# Reshaping an antibody interface against an HPt domain-containing protein

The target is an HPt domain-containing protein from Endozoicomonas.

Target sequence, possibly a single domain of the protein: MLDLTNLQQITDGNRAMLNSLLSEFVRTTDSDLKDLANAVSSQQKDLITRLSHRIKGAASIVGASELAELTGELETKGKQAHPDDSSELLNKIIDCYNDVSKEIDLYK

Starting antibody Fv, with the heavy chain (HC) and light chain (LC) each numbered sequentially: VH: EVQLVESGGGLVQPGGSLRLSCAASGFTIKDYAIHWVRQAPGKGLEWVAATSLSRGRTTYADSVKGRFTISADTSKNTAYLQMNSLRAEDTAVYYCARGTTSPPDTFHYWGQGTLVTVSS VL: DIQMTQSPSSLSASVGDRVTITCRASQSIGILLAWYQQKPGKAPKLLIYSFFILGSGVPSRFSGSRSGTDFTLTISSLQPEDFATYYCQQSISGVTFGQGTKVEIK

Computed backbone of the complex, before any changes:
């Protein structure tokens, strides 16, 4: 689920710095997912696109590739005229994030 | 409309037995986990037991394990809680609640509860 | 095996107040925390699941957040119908409820 190779290289093996980056990822992604859930429920396409893109970028940096893929899919749906199952895809994103969050908790 | 209706509560002596029913409507009980949660007078919520026919699982709180049995009858769309060897501390309102089709279990629907009093 | 500790046990507040209730898990539960509201003589009602998602028909004045294993329910502007007891629940390992927080009118 989580591949920390990139963060370990960036931090040069500094465990405290790595944990700080993971904590920041969790803090910002918790907030972005809350906003994304609200945007999906109110069908705000531009906000869905921007929030999905932001989460995708953060997920890529920490090595959460499945989360990055799912948020990339939702970003694409936000650009469509009729984003027809954003709620189902959002649920998959939340389930994936739960797994990522548990993995981070175990690591730290 | 999803509804859960508990029945079978009443007064029973310590050591006695009672069977609670949770009649479901608006959904098929086979597709969801059914949970029992109890609340002693003036106290908080305590999870008791769960059954999931789709997952083939039945689980119990340690406080009731060996004394209570949860089951379901799909032909009646009803779950049951068989309570044996009852004690005064089992006195509570017993709610049934519908979990989800997959974890995590959160309880979007609750019954109104049925009171069980265990007293001499 | 997971203990859920709520604080405070009770609080008094006025209509319009911002209210916060905290629930601490004894170990990591990821995002798997729910909040329930219960009024006297009634069954609990789901407010929030996955710590931040509002249940159906729940007003936006309710919100959830977390920091590590500490979870917070916030009511941004308390309304008369919000005087109730609130429970948190984890479901990662069995089902465990917090002890409850009673919100009373001042």
């Amino acid at each position: 689920m989580l591949d920390l190779t990139n963060l370990q290289q960036i931090t040069d093996g500094n465990r405290a710095m790595l944990n700080s980056l993971l904590s920041e990822f969790v803090r910002t992604t918790d907030s972005d997912l809350k906003d994304l859930a609200n945007a999906v429920s109110s069908q705000q396409k531009d906000l869905i696109t921007r929030l999905s893109h932001r989460i995708k970028g953060a997920a890529s940096i920490v090595g959460a590739s499945e989360l990055a893929e799912l948020t990339g899919e939702l970003e694409t749906k936000g650009k469509q005229a009729h984003p027809d199952d954003s709620s189902e895809l959002l649920n998959k994103i939340i389930d994936c994030y739960n797994d990522v969050s548990k993995e981070i908790d175990l690591y730290k | 409309e999803v509804q859960l209706v508990e029945s079978g509560g009443g007064l029973v002596q310590p050591g006695g037995s009672l069977r609670l029913s949770c009649a479901a409507s608006g959904f098929t009980i086979k597709d969801y986990a059914i949970h029992w949660v109890r609340q002693a007078p003036g106290k908080g919520l305590e999870w008791v037991a769960a059954t999931s026919l789709s997952r083939g699982r039945t689980t119990y709180a340690d406080s009731v394990k060996g004394r209570f049995t949860i089951s379901a009858d799909t032909s009646k769309n009803t779950a049951y809680l068989q309570m044996n060897s009852l004690r005064a501390e089992d006195t509570a309102v017993y709610y049934c609640a519908r979990g989800t089709t997959s974890p995590p279990d959160t309880f979007h629907y609750w019954g109104q509860g049925t009171l069980v009093t265990v007293s001499s | 095996d997971i203990q859920m500790t709520q604080s405070p046990s009770s609080l008094s507040a006025s209509v319009g107040d911002r209210v916060t209730i905290t629930c601490r898990a004894s170990q990591s539960i990821g995002i798997l925390l729910a909040w329930y509201q219960q009024k006297p003589g009634k069954a609990p009602k789901l407010l929030i699941y996955s710590f931040f998602i509002l249940g159906s028909g729940v007003p936006s004045r309710f919100s959830g957040s977390r920091s590590g294993t500490d979870f917070t329910l916030t009511i941004s502007s308390l309304q008369p119908e919000d005087f109730a007891t609130y429970y948190c629940q984890q479901s990662i390992s069995g089902v465990t409820f917090g002890q409850g927080t009673k919100v009373e009118i001042k």

Every structure and binding outcome described here is computed rather than measured.

## CDR-L2 and the helix around target Leu33

The first design makes LC Phe52Trp. The phenylalanine rests against target Leu33, Lys34 and Ile94. Placed in the starting antibody, the substitution shifts predicted binding very unfavorably. No reliable bound structure emerges, so the cause is uncertain, but the larger indole may not fit the space a phenyl ring occupies. The starting antibody remains the working design, the best so far and the basis for the next substitution.

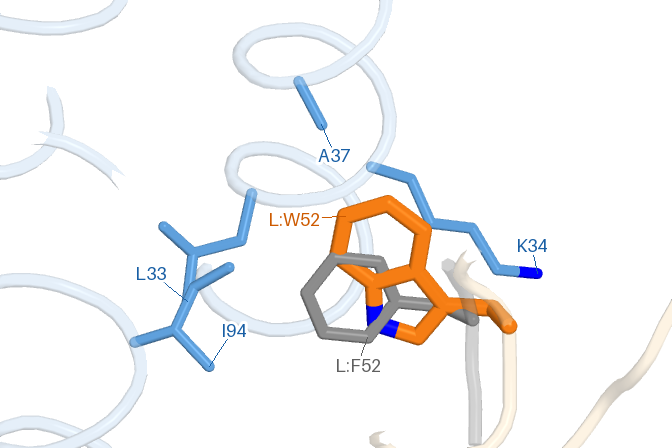
LC Phe52Trp, with the old side chain in gray, the new one in orange, and target Leu33, Lys34, Ala37 and Ile94 in blue. Dashes in these pictures mark polar contacts in a single prediction; a bond that most other predictions lack is treated as absent in the text.

The binder is next changed by LC Phe52Leu, replacing the same ring beside target Leu33, Lys34 and Ile94. What follows is impaired predicted binding, and phenylalanine stays. This complex also cannot be modelled with confidence. Leucine is hydrophobic but smaller and not flat, which suggests that shape matters here along with nonpolar character.

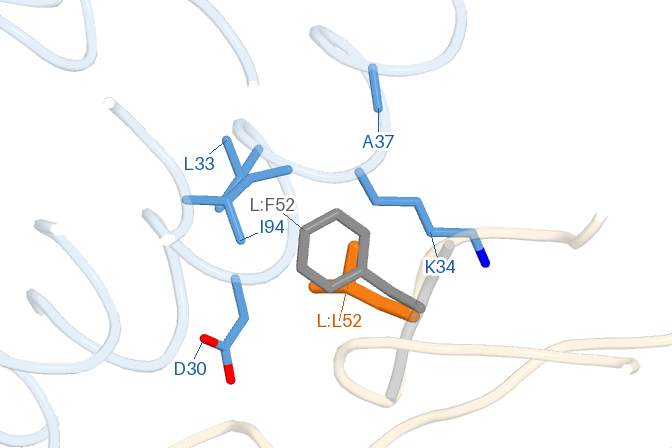
LC Phe52Leu beside target Asp30, Leu33, Lys34, Ala37 and Ile94.

LC Phe51Gln alters the neighboring ring, which lies against target Asp30. At a glance, it seems neutral for predicted binding, and it is not kept. Glutamine only grazes target Asp30, and LC Phe52 loses its contact with target Ile94. The ring at LC position 51 apparently contributes little.

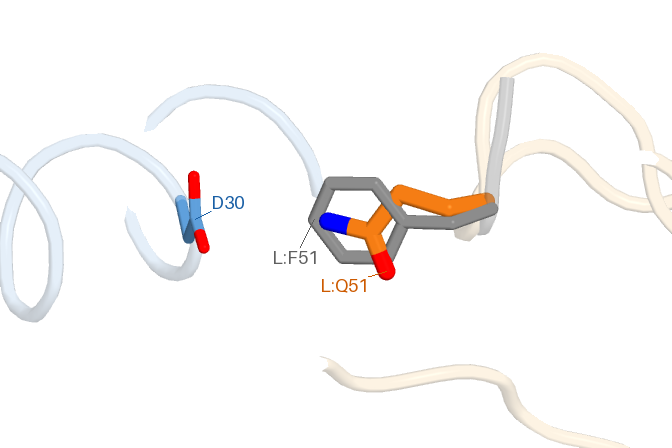
LC Phe51Gln beside target Asp30.

## The helix from target Asn91 to Asp105

HC Pro103Arg/LC Leu32Ala changes two loops. The proline, in CDR-H3, has no stable contact with the target, while the leucine, in CDR-L1, leans on target Asn98. Engineered into the working design, the pair tightens predicted binding, and both substitutions are carried forward. The arginine forms a salt bridge with target Asp95, and the alanine just brushes target Asn98. The new charge pair is a plausible source of the gain, but neither substitution is tested alone, so the credit cannot be assigned.

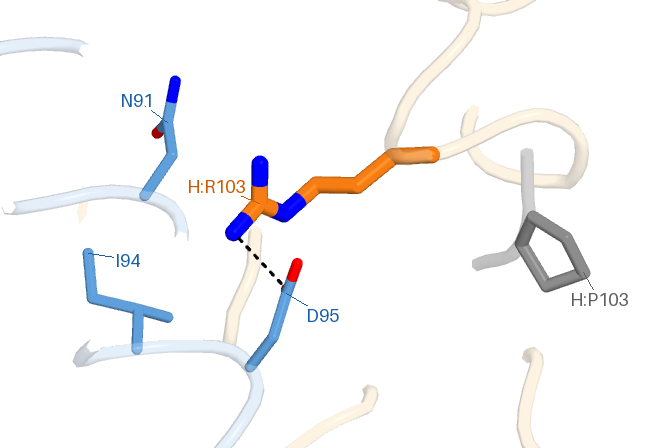
HC Pro103Arg with target Asn91, Ile94 and Asp95.

LC Ser28Phe replaces a CDR-L1 serine that sits against target Asp105 and hydrogen-bonds to it. The bottom line is poorer predicted binding, so serine stays. The binding geometry is left uncertain. A likely cost is trading a hydroxyl, a good partner for a carboxylate, for a bulky nonpolar ring.

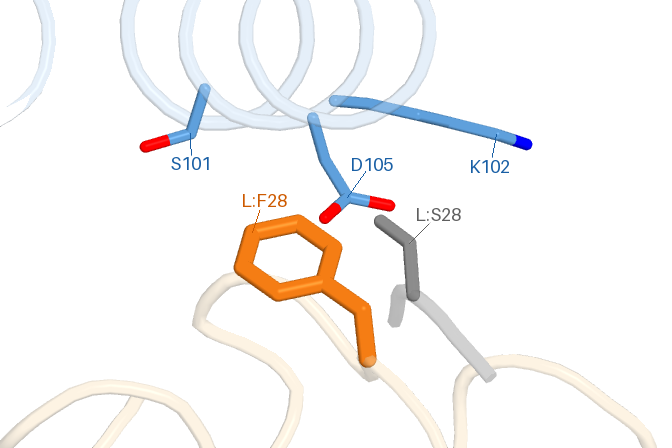
LC Ser28Phe with target Ser101, Lys102 and Asp105.

LC Ile31Asn changes a CDR-L1 residue that nestles among target Ile94, Tyr97 and Asn98, with a backbone hydrogen bond to the last. In the working design, it causes a large unfavorable shift in predicted binding and is dropped. No dependable complex is obtained. Asparagine is close to isoleucine in size, but its polar amide is probably a poor match for the nonpolar surfaces of target Ile94 and Tyr97.

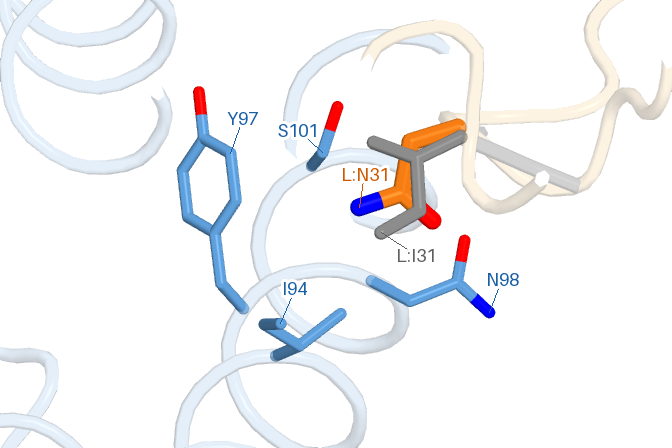
LC Ile31Asn among target Ile94, Tyr97, Asn98 and Ser101.

The binder is then changed by LC Ile31Asn/Phe51Thr, replacing both that isoleucine and the ring against target Asp30. Severe impairment of predicted binding follows, and neither substitution is kept. The antibody again has no well-defined placement. Because LC Ile31Asn causes a large loss by itself, this design says little about threonine, except that it offers no rescue.

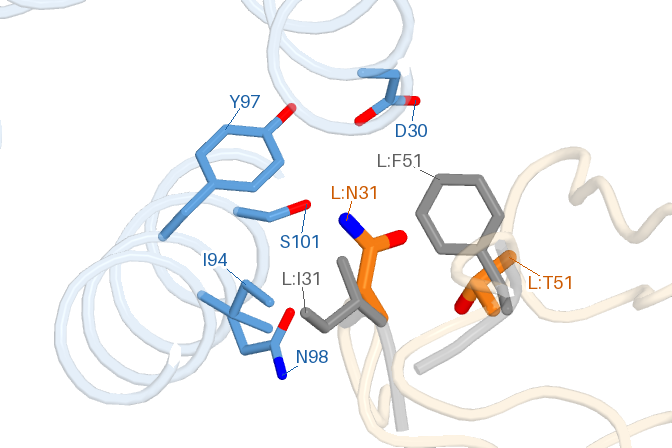
LC Ile31Asn/Phe51Thr with target Asp30, Ile94, Tyr97, Asn98 and Ser101.

LC Ile92Asp, in CDR-L3, replaces an isoleucine lying against target Lys102. In brief, it seems to help predicted binding greatly, and it joins the working design. The aspartate makes a salt bridge with that lysine. Isoleucine offers only nonpolar contact, whereas a carboxylate can pair with the lysine's positive tip, which likely explains the gain.

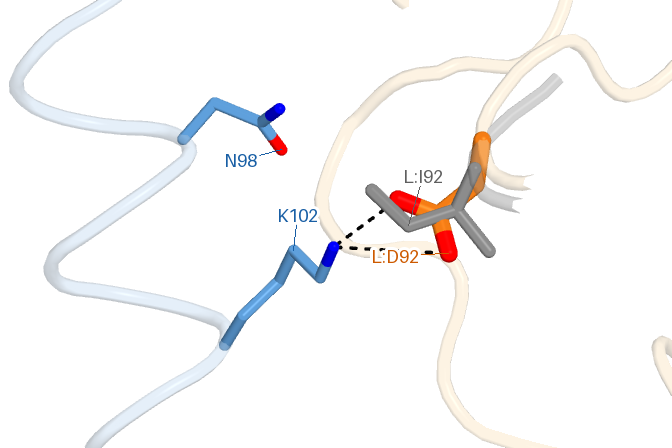
LC Ile92Asp with target Asn98 and Lys102.

## The surface between target Asp30 and Tyr97

LC Phe51Ala cuts the ring beside target Asp30 down to a methyl group. Built into the working design, it tightens predicted binding and is carried forward. Alanine makes no lasting contact with the target, but other contacts change: LC Phe52 now reaches target Asp30, LC Ile53 reaches target Ala37, and LC Ile31 loses touch with target Ile94. A very small side chain may let CDR-L2 settle in a way that the longer glutamine does not. A substitution can thus act through its neighbors.

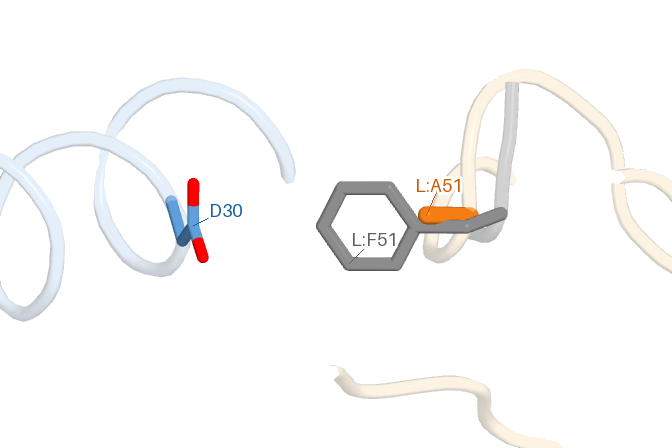
LC Phe51Ala beside target Asp30.

LC Ile31Trp enlarges the residue that now contacts target Tyr97 and Asn98. The result is much poorer predicted binding, and isoleucine stays. Tryptophan keeps the backbone hydrogen bond to target Asn98, adds a hydrogen bond to target Asp30, and presses against target Asp30, Leu33, Ile94 and Tyr97. However, LC Phe52 loses target Leu33, and the framework residue LC Arg66 loses its hydrogen bond to target Tyr97. The indole appears to win its contacts by crowding out more useful ones.

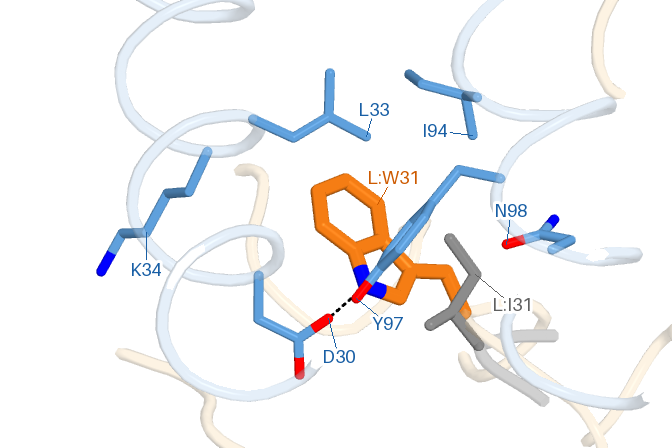
LC Ile31Trp among target Asp30, Leu33, Lys34, Ile94, Tyr97 and Asn98.

## Light-chain loops facing target Lys102 and Lys34

LC Gly30Ser adds a side chain where CDR-L1 skims target Asn98, Ser101, Lys102 and Asp105. Placed in the working design, it leaves predicted binding about where it was, and glycine is retained. Serine hydrogen-bonds to target Asn98 and to the backbone of target Asn98 and Lys102, and rests against that lysine. Elsewhere, LC Arg66 gains packing against target Asp30, while HC Ser102 loses its hydrogen bond and packing with target Asn91. The gains and losses may roughly cancel.

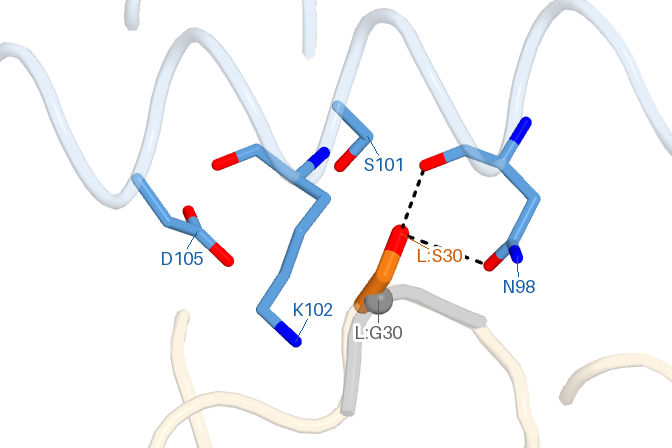
LC Gly30Ser with target Asn98, Ser101, Lys102 and Asp105.

LC Ser28Asn/Asp92Tyr changes both the serine hydrogen-bonded to target Asp105 and the aspartate paired with target Lys102. What follows is a large impairment in predicted binding, and the pair is set aside. Each new residue still touches its partner, but the hydrogen bond and salt bridge are gone, as is the hydrogen bond from HC Ser102 to target Asn91. Simple contact seems unable to replace these polar interactions, although each substitution's share of the loss is unknown.

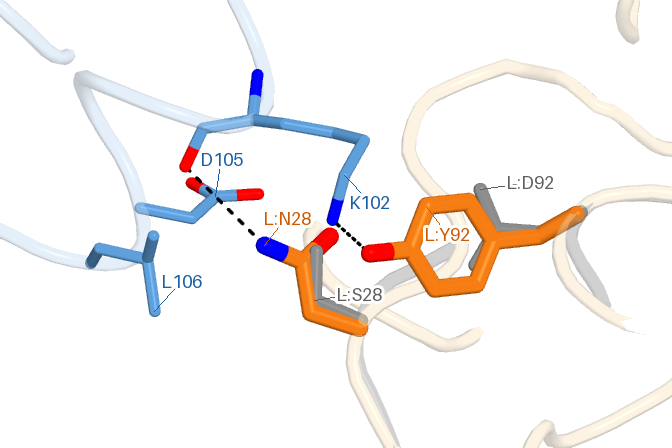
LC Ser28Asn/Asp92Tyr with target Lys102, Asp105 and Leu106.

LC Phe52Lys/Asp92Tyr replaces the ring covering target Asp30, Leu33 and Lys34, along with the aspartate facing target Lys102. In short, it seems to hurt predicted binding badly, and the working design stands. There is no trustworthy complex to inspect. Tyrosine cannot preserve the salt bridge, and the new lysine may be repelled by target Lys34, but the two effects cannot be separated.

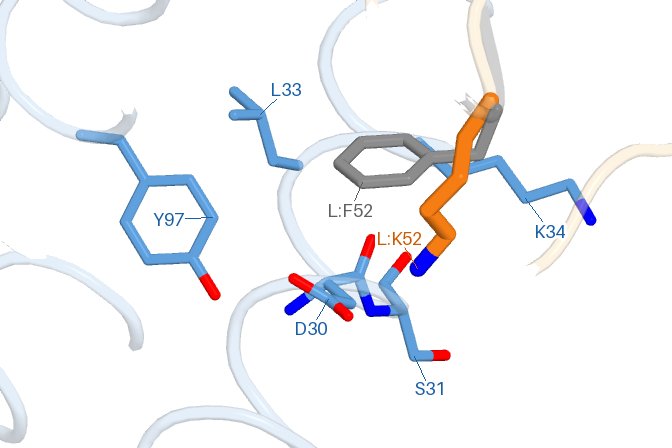
LC Phe52Lys, laid onto the earlier design's pose, with target Asp30, Ser31, Leu33, Lys34 and Tyr97.

LC Phe52His exchanges that same phenyl ring over target Asp30, Leu33 and Lys34 for an imidazole. Introduced into the working design, it loosens predicted binding and is not kept. Histidine still meets target Asp30 and Lys34 but loses target Leu33. A smaller, more polar ring probably covers the leucine poorly. Taken with the other variants here, this points to a need for a flat, nonpolar side chain of phenylalanine's size.

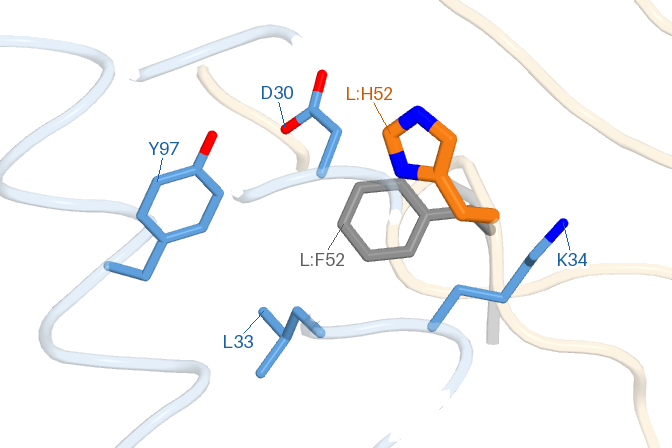
LC Phe52His with target Asp30, Leu33, Lys34 and Tyr97.

## Loops around target Asn98 and Ile94

LC Gly30Asp puts a charge at the glycine that lightly touches target Asn98, Ser101, Lys102 and Asp105. The upshot is far poorer predicted binding, so glycine stays. The complex cannot be placed reliably. Since serine is tolerated, the position does not strictly require glycine. Aspartate may be too bulky for this close approach, or may be repelled by target Asp105.

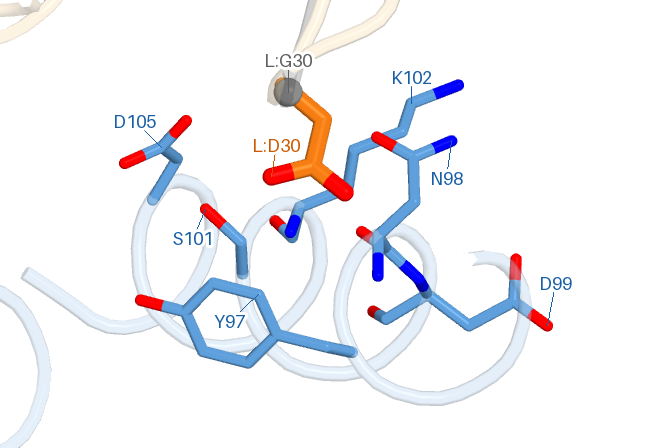
LC Gly30Asp, laid onto the earlier design's pose, with target Tyr97, Asn98, Asp99, Ser101, Lys102 and Asp105.

LC Ile29Leu changes a CDR-L1 residue in only marginal contact with target Asn98 and Lys102. In the working design, it leaves predicted binding essentially unchanged and is not adopted. Leucine makes the same faint contacts, as might be expected of a conservative exchange at a position that hardly engages the target.

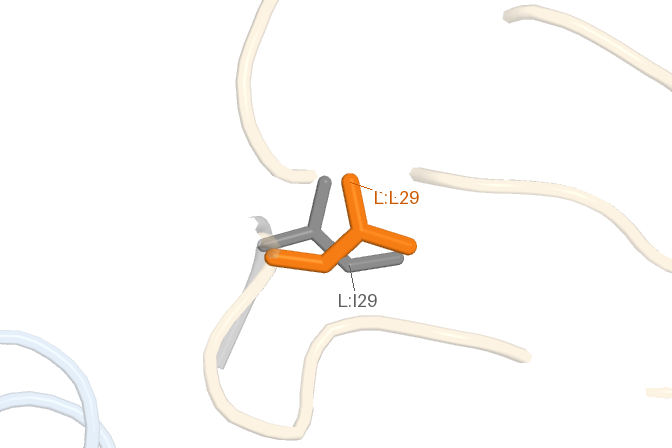
LC Ile29Leu, with no target residue close enough to be drawn.

The binder is changed by HC Arg103Val/LC Ile53Gln. The arginine pairs with target Asp95 and lies along target Ile94, while the CDR-L2 isoleucine contacts target Ala37 and Ile94. A large impairment in predicted binding follows, and neither substitution is kept. Valine has no stable target contact, and glutamine retains only target Ile94. HC Ser102 also loses its hydrogen bond to target Asn91 and LC Phe52 loses target Leu33, although LC Arg66 gains packing against target Asp30. Both the missing salt bridge and the reduced nonpolar contact may contribute.

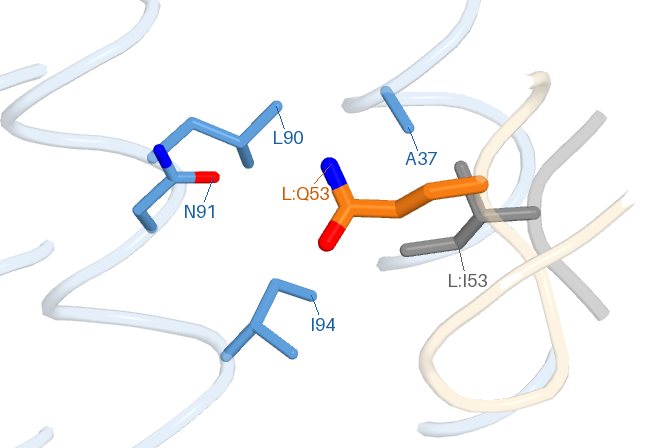
LC Ile53Gln with target Ala37, Leu90, Asn91 and Ile94.

## The whole interface

The best design overall carries HC Pro103Arg with LC Leu32Ala/Phe51Ala/Ile92Asp. It is predicted to bind far better than the starting antibody, and its interface is modelled with confidence.

Final sequence: VH: EVQLVESGGGLVQPGGSLRLSCAASGFTIKDYAIHWVRQAPGKGLEWVAATSLSRGRTTYADSVKGRFTISADTSKNTAYLQMNSLRAEDTAVYYCARGTTSRPDTFHYWGQGTLVTVSS VL: DIQMTQSPSSLSASVGDRVTITCRASQSIGIALAWYQQKPGKAPKLLIYSAFILGSGVPSRFSGSRSGTDFTLTISSLQPEDFATYYCQQSDSGVTFGQGTKVEIK

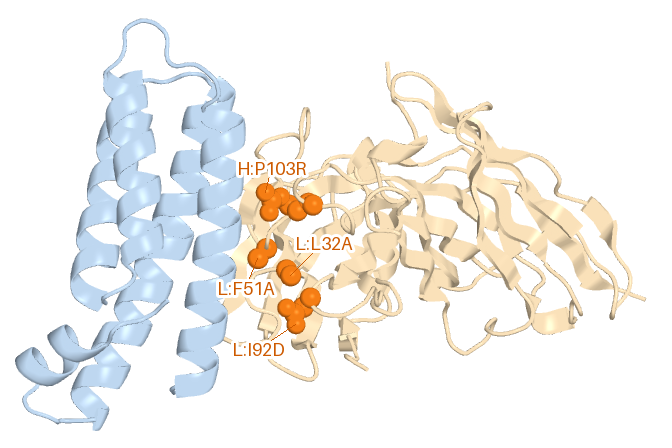
The final complex, with the target in pale blue, the binder in pale orange, and side chains that differ from the start as orange spheres.

The predictions favor a closely fitted nonpolar center on this helical surface. It consists of phenylalanine at LC 52 over target Asp30, Leu33 and Lys34, and isoleucine at LC 31 against target Tyr97 and Asn98. LC Ile53 extends it to target Ala37 and Ile94, though its contribution is not isolated. Beside this center, a small alanine is favored at LC 51.

Around the center, the predictions favor matched polar partners: aspartate at LC 92 for target Lys102, serine at LC 28 for target Asp105 and, on the evidence of paired substitutions only, arginine at HC 103 for target Asp95. The modelled interface also includes positions never varied here. HC Ser102 hydrogen-bonds to target Asn91, and framework LC Gly64 makes a backbone hydrogen bond to target Lys34. LC Arg66 forms a salt bridge with target Asp30 and hydrogen-bonds to target Tyr97 and Ser101.

The predictions disfavor tryptophan or polar replacements at LC 31 and 52, leucine at LC 52, a bulky ring at LC 28 and aspartate at LC 30. They favor placing a charge where it meets an opposite one, and choosing side chains that leave their neighbors' useful contacts intact.